An exposed β-strand poses a particular chemical problem: its backbone amides and carbonyls are already satisfied by water, so a binder must replace those hydrogen bonds while fitting the polar and nonpolar side chains around them. The target here, a DUF1653 domain-containing protein, presented such strands, flanked by loops, to an 89-residue minibinder. All structures were computed, so every effect on binding is a prediction rather than a measurement.

Target sequence: MIDAEPRPGRYRHFKGGLYEVVDHARHSETQEWLVVYRALYGEGGLWVRPRAMFLESVEHQGVRVPRFARIEDSPESTDSPGDSKKFG

Starting binder: SRLRRAIRILERRLRRPSPASIRRLIEMIARGEVPGIRLIPVTLRSGRTYLVLQDTEADEPVALLGGSFAEQVRAFRAFLAYLRERLAE

Backbone model:
């Protein structure tokens, strides 16, 4: 039953930092949905951002990429170590 | 500007923060004594309510104040970094 994008879980910020979406919150005045998330580095606290801004794409190095990209590794990732001779 | 004043207030209060100084800063903001910053209650799906720092010039919520001193300092530092980015825009 969910318009609750982003789903709880781990996300990578386009600059490389790892974050965890932990909850959603309702702004008491505007009734706007906010994403509650924390950094997975150091002793990070809780941050908030409007849902639309969390989900939007940004321009990075001339390409539109998600501001936060969900990290959901495939179960077969260890059976596909990559061909290292392609990138020496 | 009001952004520069808010930044200066935060920088001063966060140089050597203490539980008393952070509590006083929260009280100043709650009373509307820091231009450009508000505290807004938000309710998590669990039903628990927290306070969020909001930029009144952009009407944008930014950082959730945690319950501990360390979490609150981090929230204020995050908000300071946000304001510095807003000033550069």
């Amino acid at each position: 039953m969910i318009d609750a994008e982003p789903r709880p879980g781990r996300y990578r910020h386009f600059k490389g930092g790892l974050y965890e979406v932990v909850d959603h919150a309702r702004h008491s005045e505007t009734q706007e949905w906010l994403v509650v998330y924390r950094a997975l580095y150091g002793e990070g606290g809780l941050w908030v951002r409007p849902r639309a801004m969390f989900l939007e794409s940004v321009e990075h190095q001339g390409v539109r990429v998600p501001r936060f990209a969900r990290i959901e590794d495939s179960p077969e990732s260890t059976d596909s170590p990559g061909d290292s001779k392609k990138f020496g | 500007s009001r952004l520069r004043r808010a930044i200066r207030i935060l920088e001063r209060r966060l140089r050597r923060p203490s539980p008393a100084s952070i509590r006083r800063l929260i009280e100043m903001i709650a009373r509307g004594e820091v231009p450009g910053i508000r505290l807004i209650p938000v309710t998590l799906r669990s039903g628990r309510t927290y306070l969020v720092l909001q930029d009144t010039e952009a009407d944008e919520p930014v950082a959730l104040l945690g319950g501990s001193f360390a979490e609150q300092v981090r929230a204020f530092r995050a908000f300071l970094a946000y304001l510095r980015e807003r000033l550069a825009e």

In the starting model, the binder's first strand and the following loop formed backbone hydrogen bonds with target His24, Arg26 and Ser28, while its third strand paired with target Leu46 and Val48. Its third helix lay against target Glu43 and Trp47. Each mutant was made from the incumbent, the best design up to that point.

The first mutant, P41Y, replaced a first-strand proline that hydrogen-bonded through its backbone to target Ser28. The change was predicted to be neutral for binding and was not kept. Tyrosine made the same bonds, which suggested that the main chain did the work here.

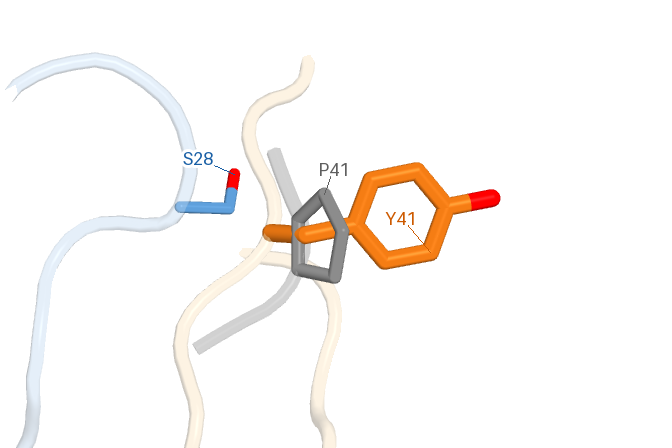
P41Y beside target Ser28, with the old side chain in gray, the new one in orange and the target in blue. The close-ups each come from a single predicted structure, whose polar contacts are dashed; the discussion ignores those that don't recur across predictions.

R45Q/L64I altered a loop arginine bonded to the backbone of target His24 and a third-strand leucine resting on target Leu46 and Val48. The substitutions reduced predicted affinity, and the binder could no longer be placed reliably. Lost charge or added β-branching might have been responsible, but the two were not separated.

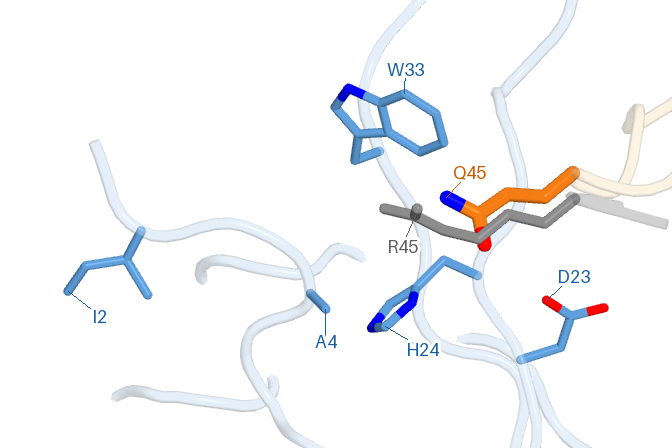
R45Q with target Asp23, His24 and Trp33.

I40V/S46A trimmed a first-strand isoleucine lying against target His27 and a loop serine that grazed target Asp23. Computationally, this mutant bound less favorably than the incumbent. Its position on the target was uncertain, leaving no contacts to explain the loss.

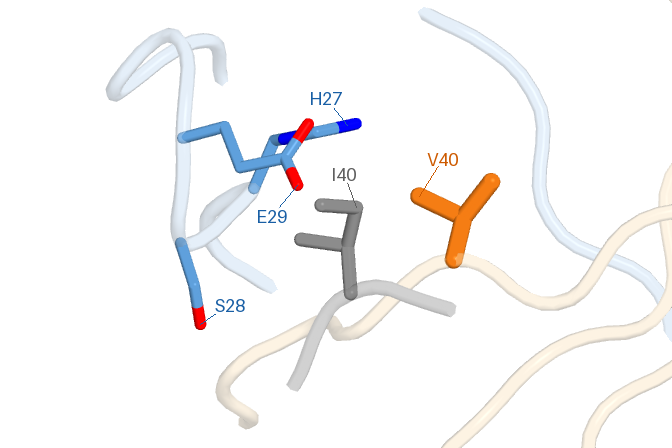
I40V near target His27, Ser28 and Glu29.

S46Y put a large aromatic ring in place of the same serine near target Asp23. The resulting binder was expected to bind worse. No dependable arrangement emerged, so crowding at the loop was only a possible cause.

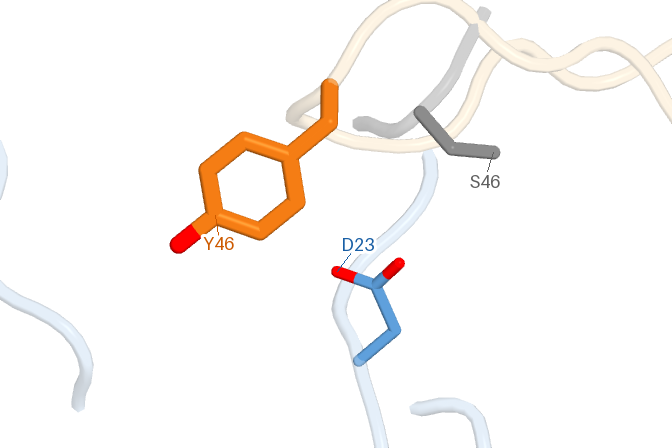
S46Y next to target Asp23.

V42F/L44R changed two first-strand residues: Val42, which touched target Ala25 and Leu34, and Leu44, which touched target Asp23 and Ala25. The pair was predicted to be detrimental to binding. Arginine could in principle have paired with the aspartate, but the modeled complex was too uncertain to support that idea.

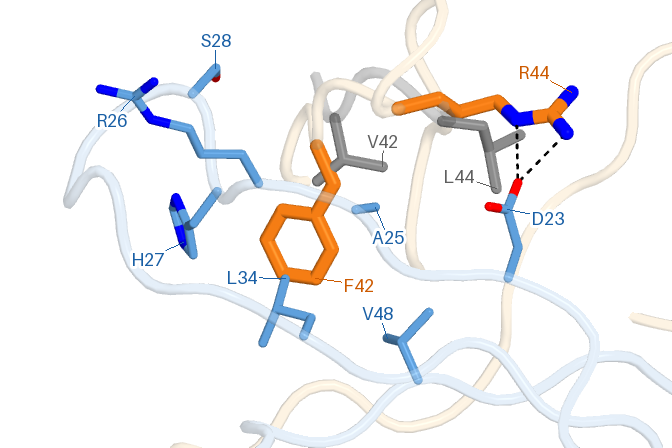
V42F/L44R among target Asp23, Ala25, His27 and Leu34.

V42R/L44F reversed the placement of charge and ring over the same patch. These substitutions also lowered modeled affinity and left the binding mode unresolved. Together, the two mutants suggested that at least one of these positions tolerated such bulky replacements poorly.

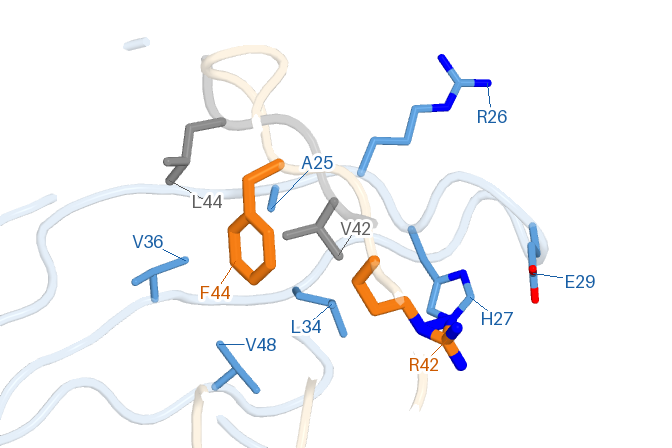
V42R/L44F with target Ala25, Leu34 and Val36.

V52Y/A78M enlarged a second-strand valine touching target Val48 and a third-helix alanine touching target Trp47. In the calculation, this mutant compared unfavorably with the incumbent and found no well-defined seat. Either larger side chain might have obstructed a close approach.

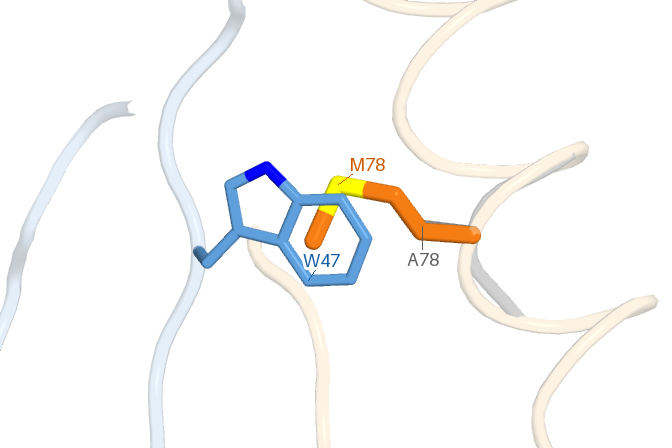
A78M beside target Trp47, with the mutant overlaid on the earlier design's pose.

I40V/Q54K shortened the isoleucine on target His27 and placed a charge at second-strand Gln54, which only brushed that histidine. Weaker binding was predicted, with no trustworthy placement. Both mutants containing I40V had now lost ground, casting suspicion on that change without isolating it.

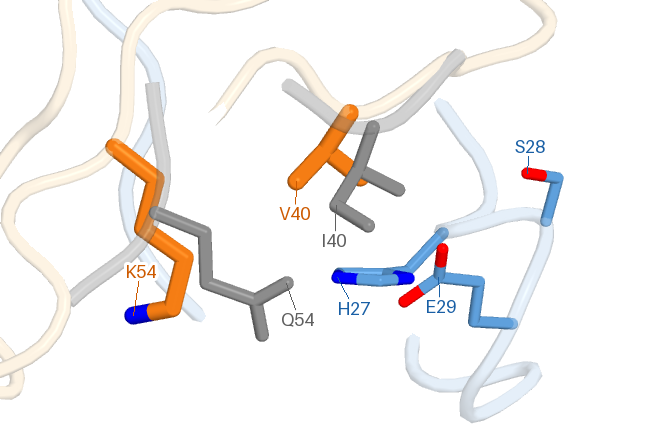
I40V/Q54K near target His27, Ser28 and Glu29.

L44M/V62M introduced methionines at Leu44, beside target Asp23 and Ala25, and at third-strand Val62, whose backbone paired with target Val48. The combination was predicted to be highly beneficial and became the incumbent. Met44 reached target Val36, while Met62 kept the backbone bond and added nonpolar contact with Val48. Elsewhere, binder Glu60 met target Arg49, and binder Pro61 and Phe79 met target Trp47. Flexible, unbranched side chains plausibly let the surfaces settle together, although neither change could be credited alone.

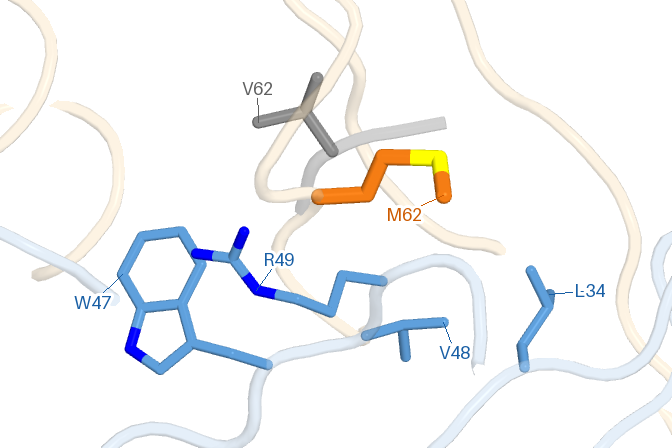
V62M with target Leu34, Trp47, Val48 and Arg49.

T43W/Y82W replaced a first-strand threonine paired with the backbone of target Arg26 and a third-helix tyrosine resting on target Trp47. The substitutions enhanced predicted affinity, and both were carried forward. Trp43 retained the backbone bond and lay across target Arg26 and Ser28, while Trp82 stayed on Trp47. Broad indole rings suit both arginine and aromatic neighbors, so either might have helped by burying more surface.

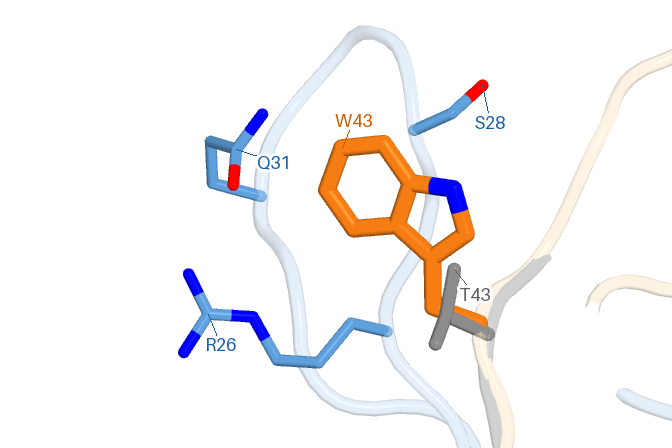
T43W beside target Arg26, Ser28 and Gln31.

L64R/E85Q changed the leucine on target Leu46 and Val48, along with a third-helix glutamate that then had no lasting target contact. Computationally, the mutant bound far less favorably than the incumbent. Arg64 held on to Leu46 but lost Val48, Gln85 remained unengaged, and binder Arg74 lost target Glu43 and Gly45. Placing a charge against a nonpolar patch was the likelier cause.

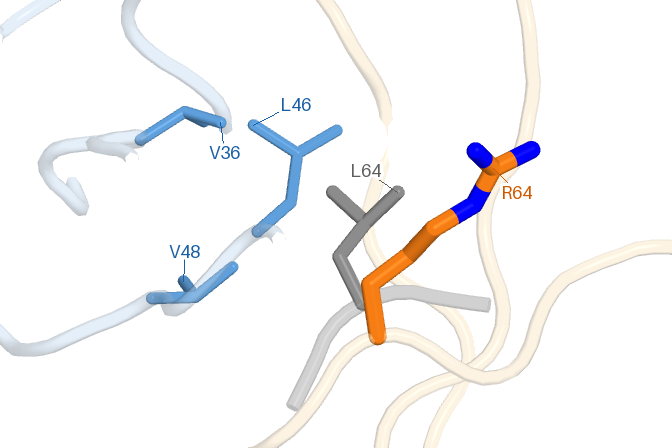
L64R with target Val36, Leu46 and Val48.

V52A removed two methyl groups from the second-strand valine touching target Val48. This binder was expected to bind better and became the incumbent. Ala52 scarcely reached Val48, and packing was lost between binder Pro41 and target Ser28 and between binder Val42 and target Ala25. The contacts did not explain the gain, though relief of crowding would also fit the earlier result with tyrosine here.

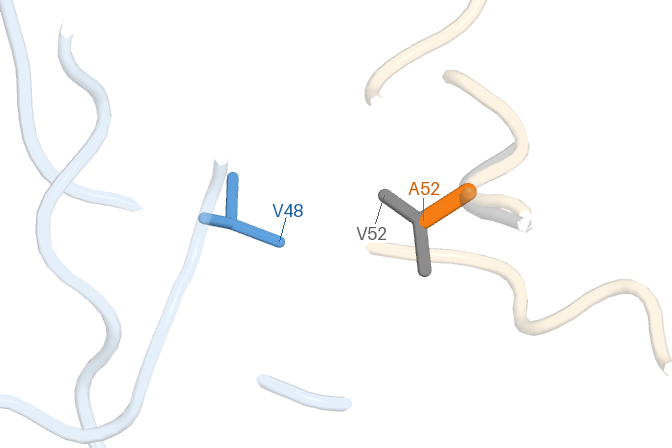
V52A next to target Val48.

R45F/A78E replaced the loop arginine, now lying against target His24 and Trp33, and the helix alanine, now against target Glu43 and Trp47. The pair was predicted to harm binding. Phe45 kept the arginine's contacts and added target Ile2. Glu78 hydrogen-bonded to the backbone of Glu43 and touched target Gly45, but left Trp47. Giving up that ring contact while bringing two acids together might have outweighed the additions.

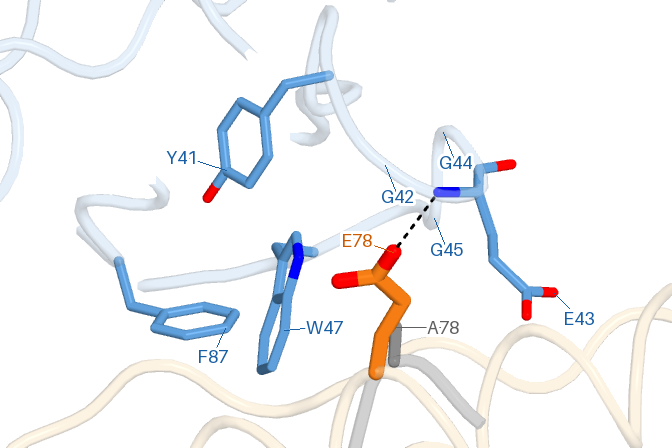
A78E among target Glu43, Gly45 and Trp47.

M62W/F79I altered the methionine on target Val48 and a third-helix phenylalanine on target Trp47. The substitutions sharply reduced modeled affinity. Trp62 reached further, to target His27, Leu34 and Pro50, but Ile79 hardly met Trp47, and binder Arg74 and Arg77 lost their hold on the target's Glu43 loop. Extra contact along the strand had apparently come at the expense of the helix, through either change or both.

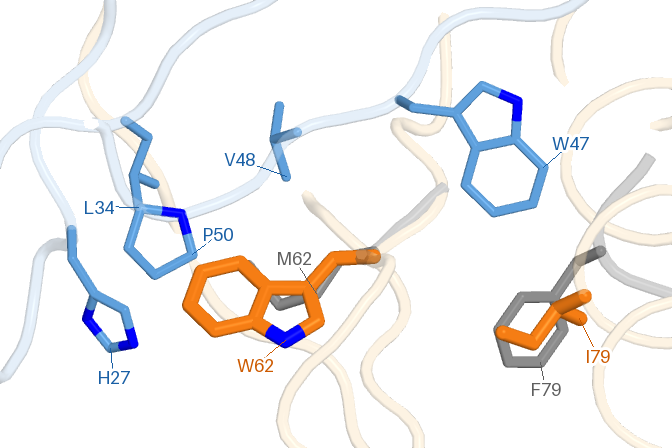
M62W/F79I with target His27, Leu34, Trp47, Val48 and Pro50.

R77L removed the charge from a third-helix residue touching target Glu43. Computed binding was comparable to that of the incumbent, which was retained. Leucine touched the same glutamate, suggesting that this contact depended little on charge.

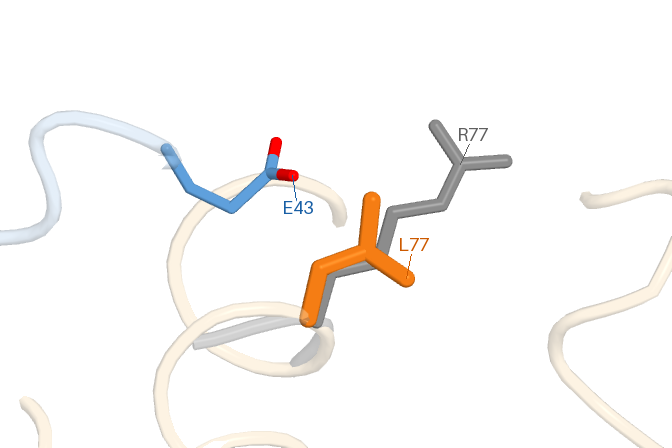
R77L beside target Glu43.

M44H exchanged the first-strand methionine, by now resting on target Asp23, for a polar ring. Binding was predicted to weaken. His44 gained a hydrogen bond to Asp23, but neighboring binder Arg45 no longer lay against target His24 and Trp33. A hydrogen bond formed in competition with water probably could not repay that loss.

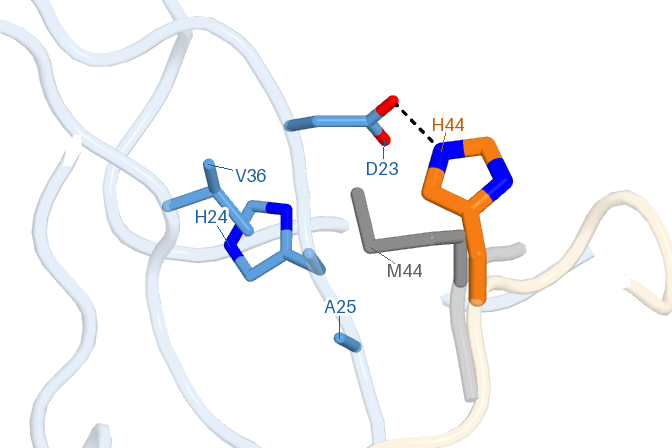
M44H with target Asp23, His24, Ala25 and Val36.

R38H/A63L replaced a first-strand arginine salt-bridged to target Glu29 and a third-strand alanine against target Trp47. The combination was predicted to be strongly detrimental. His38 made no persistent contact, and although Leu63 spread onto target Gly45 and Leu46, binder Arg74 lost target Glu43, Gly44 and Gly45. The missing salt bridge and crowding near that loop were both plausible causes.

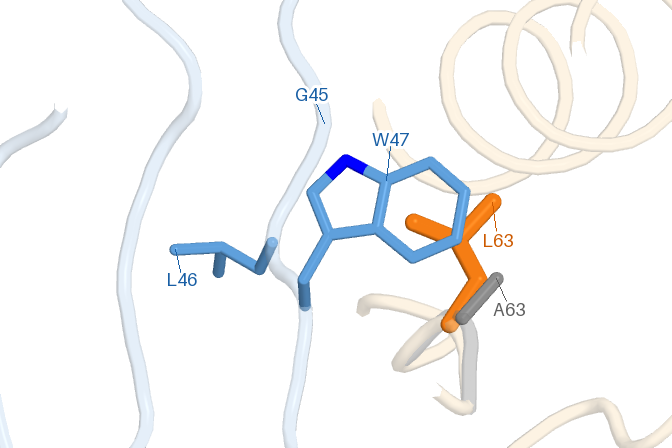
A63L beside target Gly45, Leu46 and Trp47.

The best design of the series carried T43W/L44M/V52A/V62M/Y82W. It was predicted to bind far better than the starting binder, and its interface was modeled with confidence.

Final binder: SRLRRAIRILERRLRRPSPASIRRLIEMIARGEVPGIRLIPVWMRSGRTYLALQDTEADEPMALLGGSFAEQVRAFRAFLAWLRERLAE

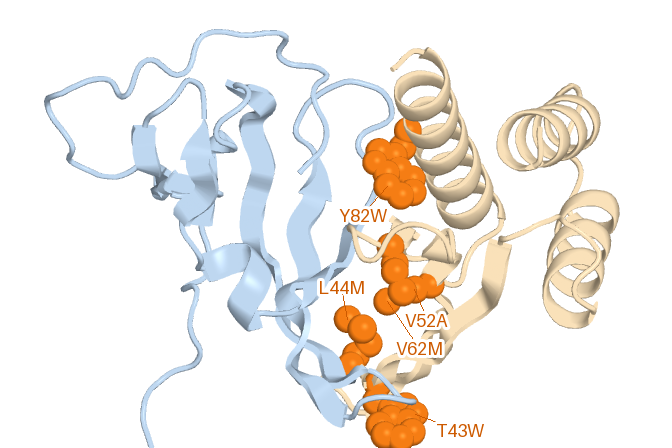
The final complex, with the target in pale blue, the binder in pale orange and side chains that differ from the start as orange spheres.

The predictions favored a binder that paired with two target strands, using the backbone of positions 41, 43 and 45 for target Ser28, Arg26 and His24, and that of positions 62 and 64 for target Val48 and Leu46. The preferred side chains along these strands were mostly aliphatic: Ile40, Val42, Leu64 and, introduced together, Met44 and Met62. Trp43 covered target Arg26, and Arg38 supplied a salt bridge to target Glu29. Around target Trp47, the best arrangement combined aromatic Phe79 and Trp82 with small Ala63 and Ala78, and a small residue was also preferred at position 52. Positions 41 and 77 each tolerated the one replacement tried.

The predictions argued against histidine at binder position 44 and tyrosine at 46. Less certainly, because the changes came in pairs, they disfavored charge at 64 or 78, added bulk at 42, 52, 63 or 78, tryptophan at 62, and loss of Arg38 or Phe79. Every large predicted loss coincided with binder Arg74 leaving the target's Glu43 loop, so the models appeared to favor keeping the third helix seated over adding contacts along the strands.